Reading a minibinder interface on a RidA family protein

An arginine at the very end of the target sequence marks this binding site, offering a long, positively charged side chain from a loop. The target is a RidA family protein, and elsewhere the site mixes acidic residues with small alanines and glycines.

Target sequence: MTVRDVVFPAGRQALYERNRYSPAVRSDGLLFVSGQVGSRDDGSPEPELETQVRRAFDNLNAVLAAAGCGFDDVLDVTVFMVDAEANFERIWKIVPEYWGEAPYPTLTAVGVNWLYGFSFEIKVVARLPEGR

Starting binder, 65 residues: SESDRLIEQSFELRRRVDESDLSESEKQDLRVIAQRLLEVAEKGIGPKRGRAAARMVEAIEWRLQ

Computed backbone of the complex, before any changes:
Amino acid sequence: MTVRDVVFPAGRQALYERNRYSPAVRSDGLLFVSGQVGSRDDGSPEPELETQVRRAFDNLNAVLAAAGCGFDDVLDVTVFMVDAEANFERIWKIVPEYWGEAPYPTLTAVGVNWLYGFSFEIKVVARLPEGR
Amino acid sequence: SESDRLIEQSFELRRRVDESDLSESEKQDLRVIAQRLLEVAEKGIGPKRGRAAARMVEAIEWRLQ
């Protein structure tokens, strides 16, 4: 039997343990990352859309770094947006900044009706450093 | 330089990991992060690599505290 190989970002382990899910799991050279939202340290959303999107990426960066990964290791991206048609252009001025130069990760972006009071969520799979 | 400072910090963090009472499995996880920090610092520090480096330092320090 295989036990899940969990990675916790700095300062948020109690949050994930309390809510009974993992921030990320390592398997077979890959890192499976839970969707990240633009939450402040107290769990509340950043109120301004662009700031919330950048906060979601900062929260994602904390998880990636805890596994020795960066944004250039991201392989697959799923983006969820509330009010997607209204918000897409504002969000999409930001999201591609994180991929840098080609080749880019794979991508799906969809609208949803609810994300726990947030407007944006990003879920990724990344490659792990060699030897891990 | 900022790159030089981070390179030195990566070696200090590695030493602190090695000297810690963490399990060998956890030490190995942190050595991987310290090695990645070194690689990032050696490429030169701009805004993006600086933020990545800061998060890597934070990740190691959290586990050592």

All structures and binding outcomes here were computer predictions, based on a model's assessment of the interface.

The binder began with two helices against the target. On helix 2, D29 formed salt bridges with target R26 and that terminal arginine, R132, while V32, I33 and R36 made further contacts. Helix 3 contributed K48, R55, M56, E58, A59 and W62. Each mutant was built from and compared with the reference, the best design so far. Replacements always refer to the binder.

The first mutant, I33->L/K48->R, was predicted to be very harmful. I33 had rested against target A66, and K48 had hydrogen-bonded to the backbone of target E97. Both replacements were conservative, yet the model could not place the mutant reliably, leaving the cause open.

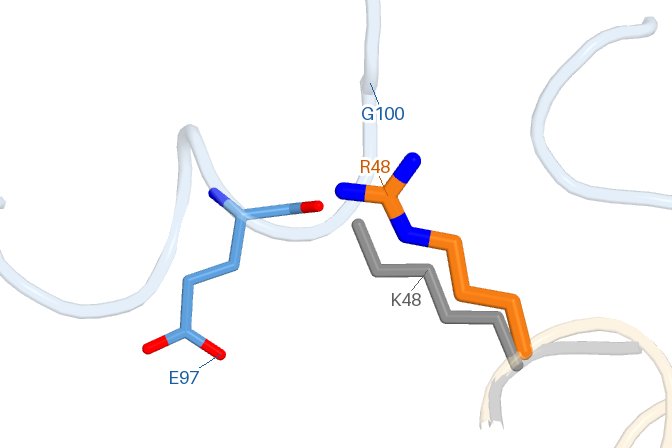
K48->R overlaid on the reference pose near target E97 and G100, with the old side chain gray, the new one orange and target residues blue. Each close-up shows one of several predicted models, with close polar atoms joined by dashes; the text goes by what most predictions agree on, which may be fewer bonds.

R55->V/W62->V was expected to be a much weaker binder. R55 had paired with target D58 and lain against N61 and A62, while W62 covered target A10 and G11. No dependable complex emerged, but valine has neither arginine's charge nor tryptophan's breadth.

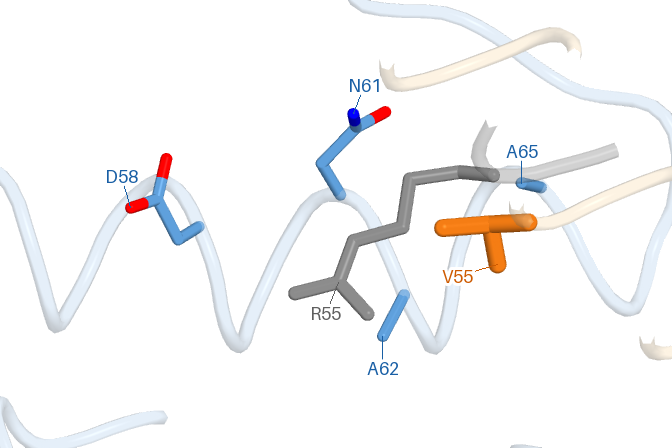
R55->V beside target D58, N61, A62 and A65.

D29->A/R36->H was predicted to diminish binding. Alanine removed the charge facing the two target arginines. Histidine, shorter and usually neutral, was probably a poor substitute for R36, which had reached target D73 and the G68 backbone. The new binding geometry was uncertain.

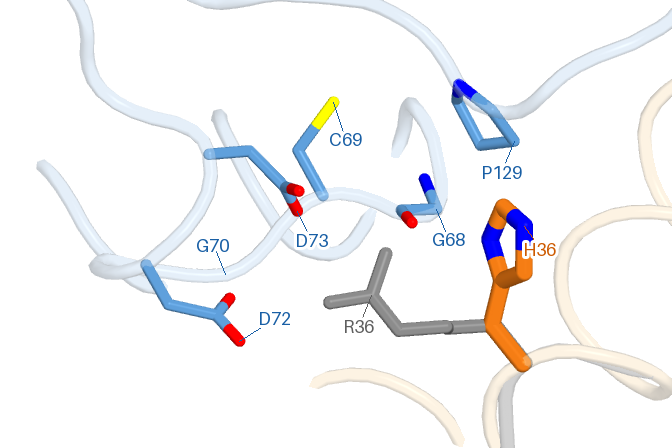
R36->H overlaid on the reference pose near target G68, D72 and D73.

D29->G/K48->M was expected to hurt badly. Glycine could not keep the salt bridges of D29, nor methionine the hydrogen bond to target E97. Glycine may also have loosened the helix, though there was no trustworthy structure to check.

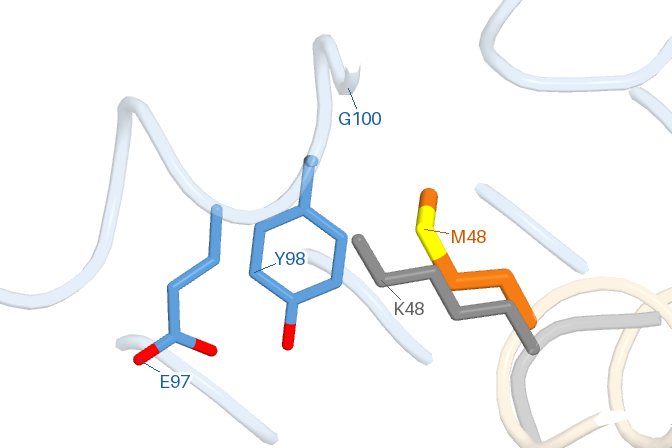
K48->M overlaid on the reference pose near target E97, Y98 and G100.

For I33->V/E58->L, the prediction was much weaker binding. Valine shortened the side chain touching target A66, and leucine removed a charge beside target A10. With the mutant's placement unresolved, neither could be singled out.

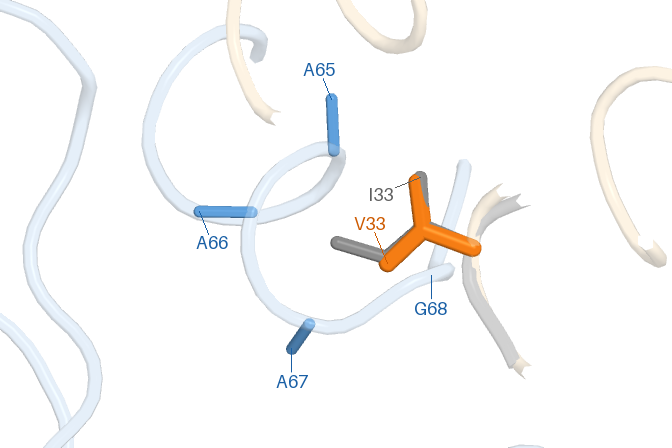
I33->V overlaid on the reference pose near target A65 through G68.

I33->T/R55->S was predicted to be very harmful too. Threonine put a polar group where isoleucine had met the methyl of target A66, and serine gave up the salt bridge to target D58. Either might have mattered, and the model settled on no clear arrangement.

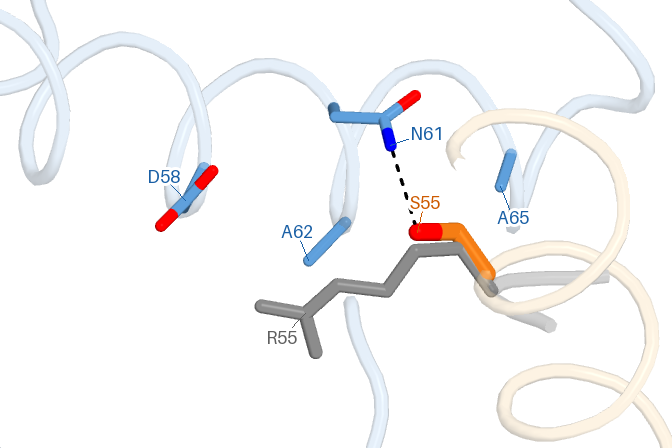
R55->S with target D58, N61, A62 and A65.

R55->W/M56->G was predicted to diminish binding sharply. It removed both the charge paired with target D58 and the side chain resting on target A65. Lost packing or a more flexible helix could have contributed, but the modelled complex was too uncertain to say.

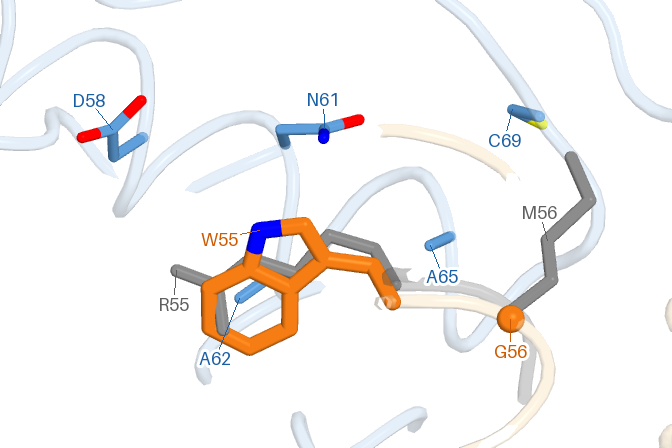
R55->W/M56->G near target D58, N61, A65 and C69.

K48->R/M56->Y was predicted to boost binding greatly, and it became the reference. R48 traded lysine's bond to target E97 for a salt bridge with D72 and a hydrogen bond to the Y98 backbone. Where methionine had touched only target A65, Y56 spread over A65, G68 and C69 and hydrogen-bonded to the C69 backbone. Small residues leave backbone accessible, which plausibly suited a flat ring tipped with a hydroxyl. This mutant alone could not divide the credit.

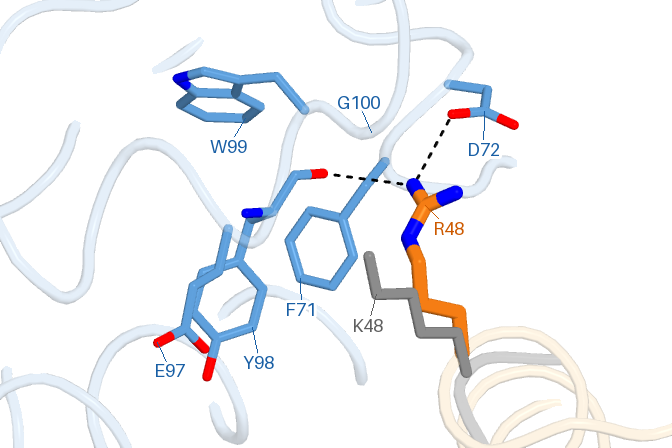
K48->R among target D72, E97 and Y98.

A52->Q was expected to help, and was carried forward. Alanine had only grazed target N61, whereas glutamine reached far enough to hydrogen-bond with it. That bond probably explained the gain, which came even though binder R48 lost its salt bridge to target D72.

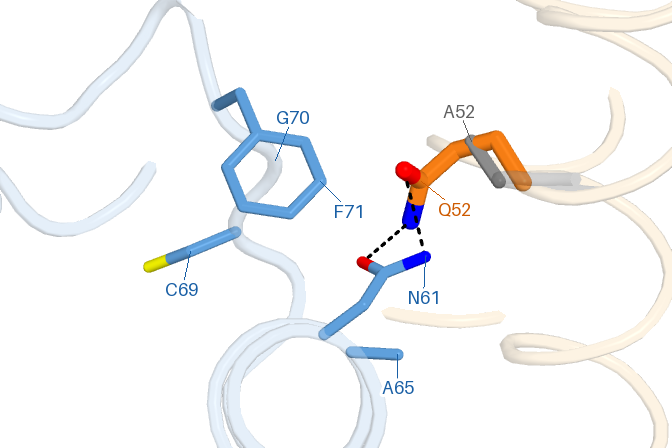
A52->Q near target N61, A65 and F71.

D29->E/Y56->M was expected to be a far weaker binder. Methionine kept contact with target A65 and G68 but lost C69. E29 held target R26, let go of R132 and approached the like charge of target D5. Binder Q52 also lost its hydrogen bond, and the return of the R48 salt bridge evidently did not compensate.

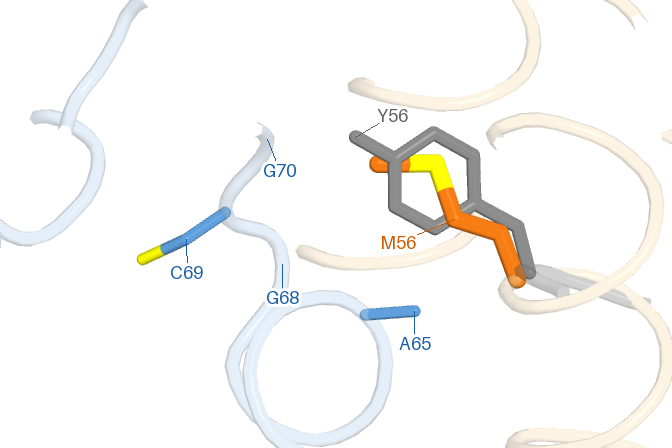
Y56->M against target A65, G68, C69 and G70.

R55->N/W62->E was predicted to hurt severely. Asparagine lost the bonds to target D58 and scarcely reached that helix. Tryptophan had by now spanned target F8 through G11, plus Q13, while glutamate managed only contact with A10 and a hydrogen bond to the G11 backbone. The smaller footprint was a likely cause.

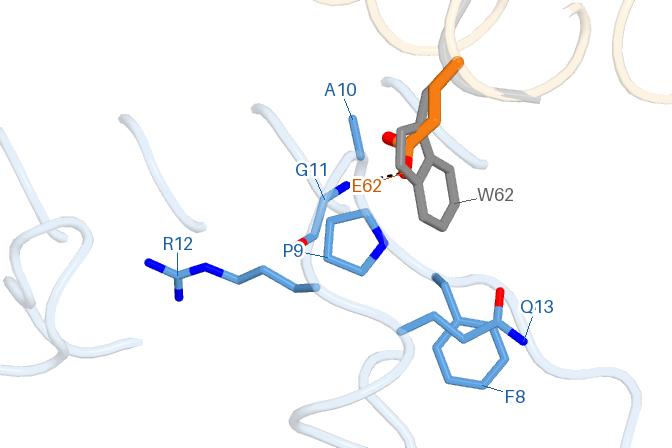
W62->E beside target F8 through Q13.

On its own, D29->E was predicted to be harmful. Both salt bridges to the target arginines survived, but the longer side chain brought its charge near target D5, suggesting repulsion. The penalty was smaller than for D29->E/Y56->M, implying that binder Y56 mattered in its own right.

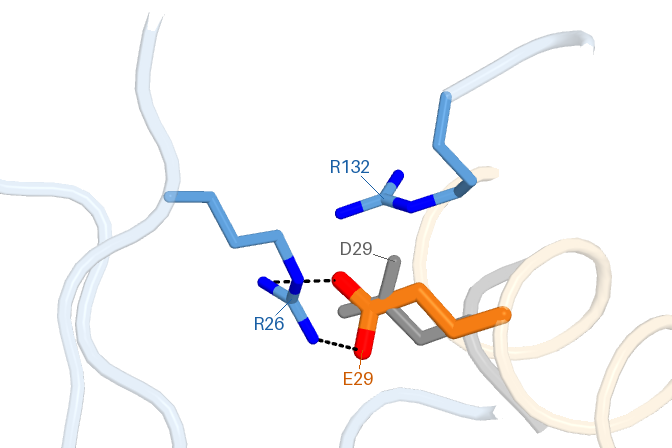
D29->E with target R26 and R132.

Q52->I/A55 as a combination, made by Q52->I/R55->A, was predicted to be helpful and became the reference. Isoleucine exchanged the hydrogen bond to target N61 for nonpolar contact with F71. Alanine gave up the bonds to target D58, while binder R36 gained a salt bridge with target D72, and binder Y56 and W62 lost some packing. The gains apparently outweighed the losses, so R55 was dispensable in this setting.

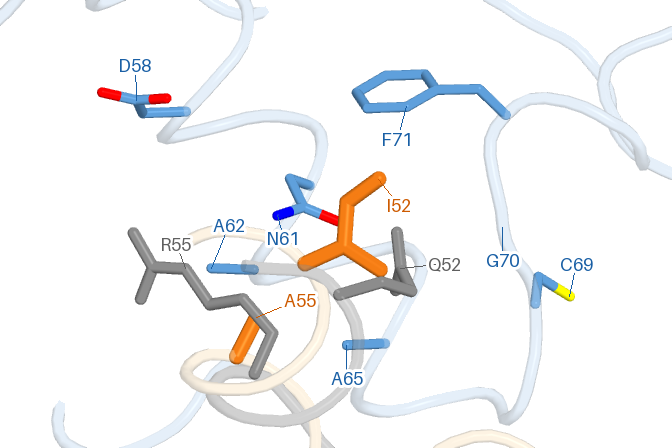
Q52->I/R55->A near target D58, N61, A65 and F71.

Weaker binding was expected from I52->E/W62->A. Glutamate still touched target F71 and added a hydrogen bond to its backbone, while alanine kept target A10 but lost G11. Several contacts appeared elsewhere, though binder R36 lost target D72. Removing the large ring, or putting a charge against phenylalanine, may have been the cost.

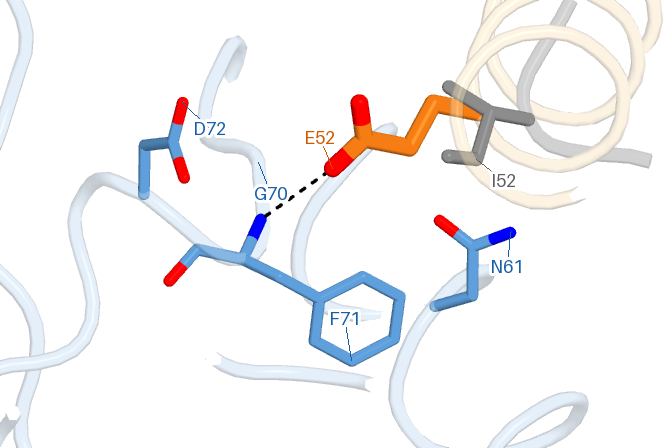
I52->E beside target N61, F71 and D72.

I33->Y/R36->L was predicted to diminish binding greatly. Leucine could not reproduce arginine's bonds to target D72, D73 and the G68 backbone, and tyrosine may have crowded target A66. Without a reliable complex, the blame could not be assigned.

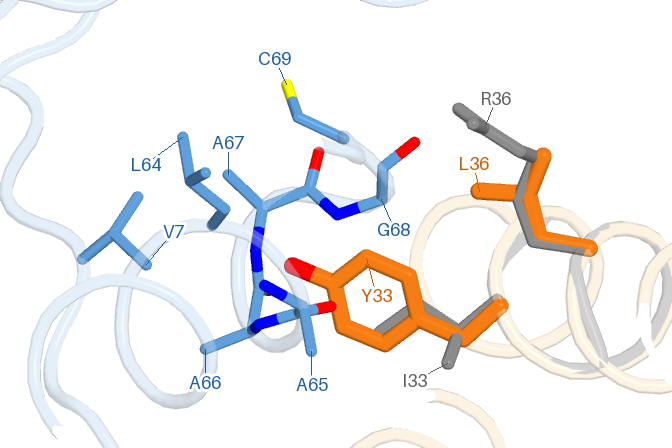
I33->Y/R36->L overlaid on the reference pose near target V7, A66 and G68.

R51->K/E58->R was expected to be a stronger binder, and both replacements were kept. K51 preserved arginine's salt bridge to target D58 and also packed against it. Binder position 58 only brushed target A10 before and after. Reversing its charge might have suited this acidic site, but the contacts explained little.

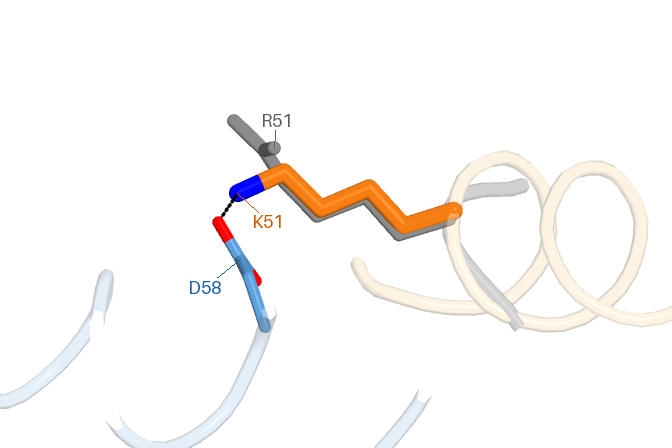
R51->K beside target D58.

I33->A/A55->G was predicted to be very harmful. Alanine cut back the side chain that had met target A66, while glycine, at a position only skimming target N61 and A65, may have destabilized helix 3. The model offered no convincing placement.

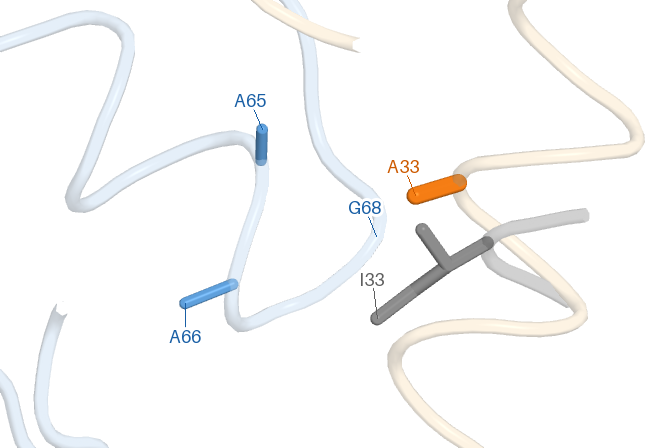
I33->A near target A65, A66 and G68.

The best design overall was the R51->K/E58->R mutant, predicted to bind far more strongly than the start and modelled with a confident interface. Its full set of replacements was K48->R/R51->K/A52->I/R55->A/M56->Y/E58->R.

Final sequence: SESDRLIEQSFELRRRVDESDLSESEKQDLRVIAQRLLEVAEKGIGPRRGKIAAAYVRAIEWRLQ

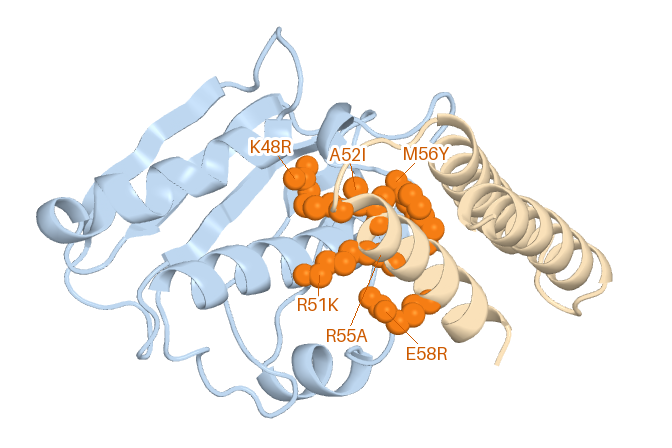
The whole final complex, with the target pale blue, the binder pale orange and side chains that differ from the start as orange spheres.

The predictions favored a binder that combined matched charges with close packing over the target's small residues. On helix 2, that meant a short aspartate at 29 for target R26 and R132, valine at 32 against target P129, isoleucine at 33 against target A66, and arginine at 36 for target D72 and D73. On helix 3, they favored arginine at 48 by target E97 and Y98, lysine at 51 for target D58, tyrosine at 56 for target A65 and the C69 backbone, and tryptophan at 62 over target A10 and G11. Isoleucine at 52 did well when paired with alanine at 55.

The clearest things to avoid, by these predictions, were lengthening binder D29 to glutamate and returning Y56 to methionine. Every mutant that altered binder I33, R36 or W62, or put glycine in a helix, also fared worse, although each carried a second replacement that may have shared the blame.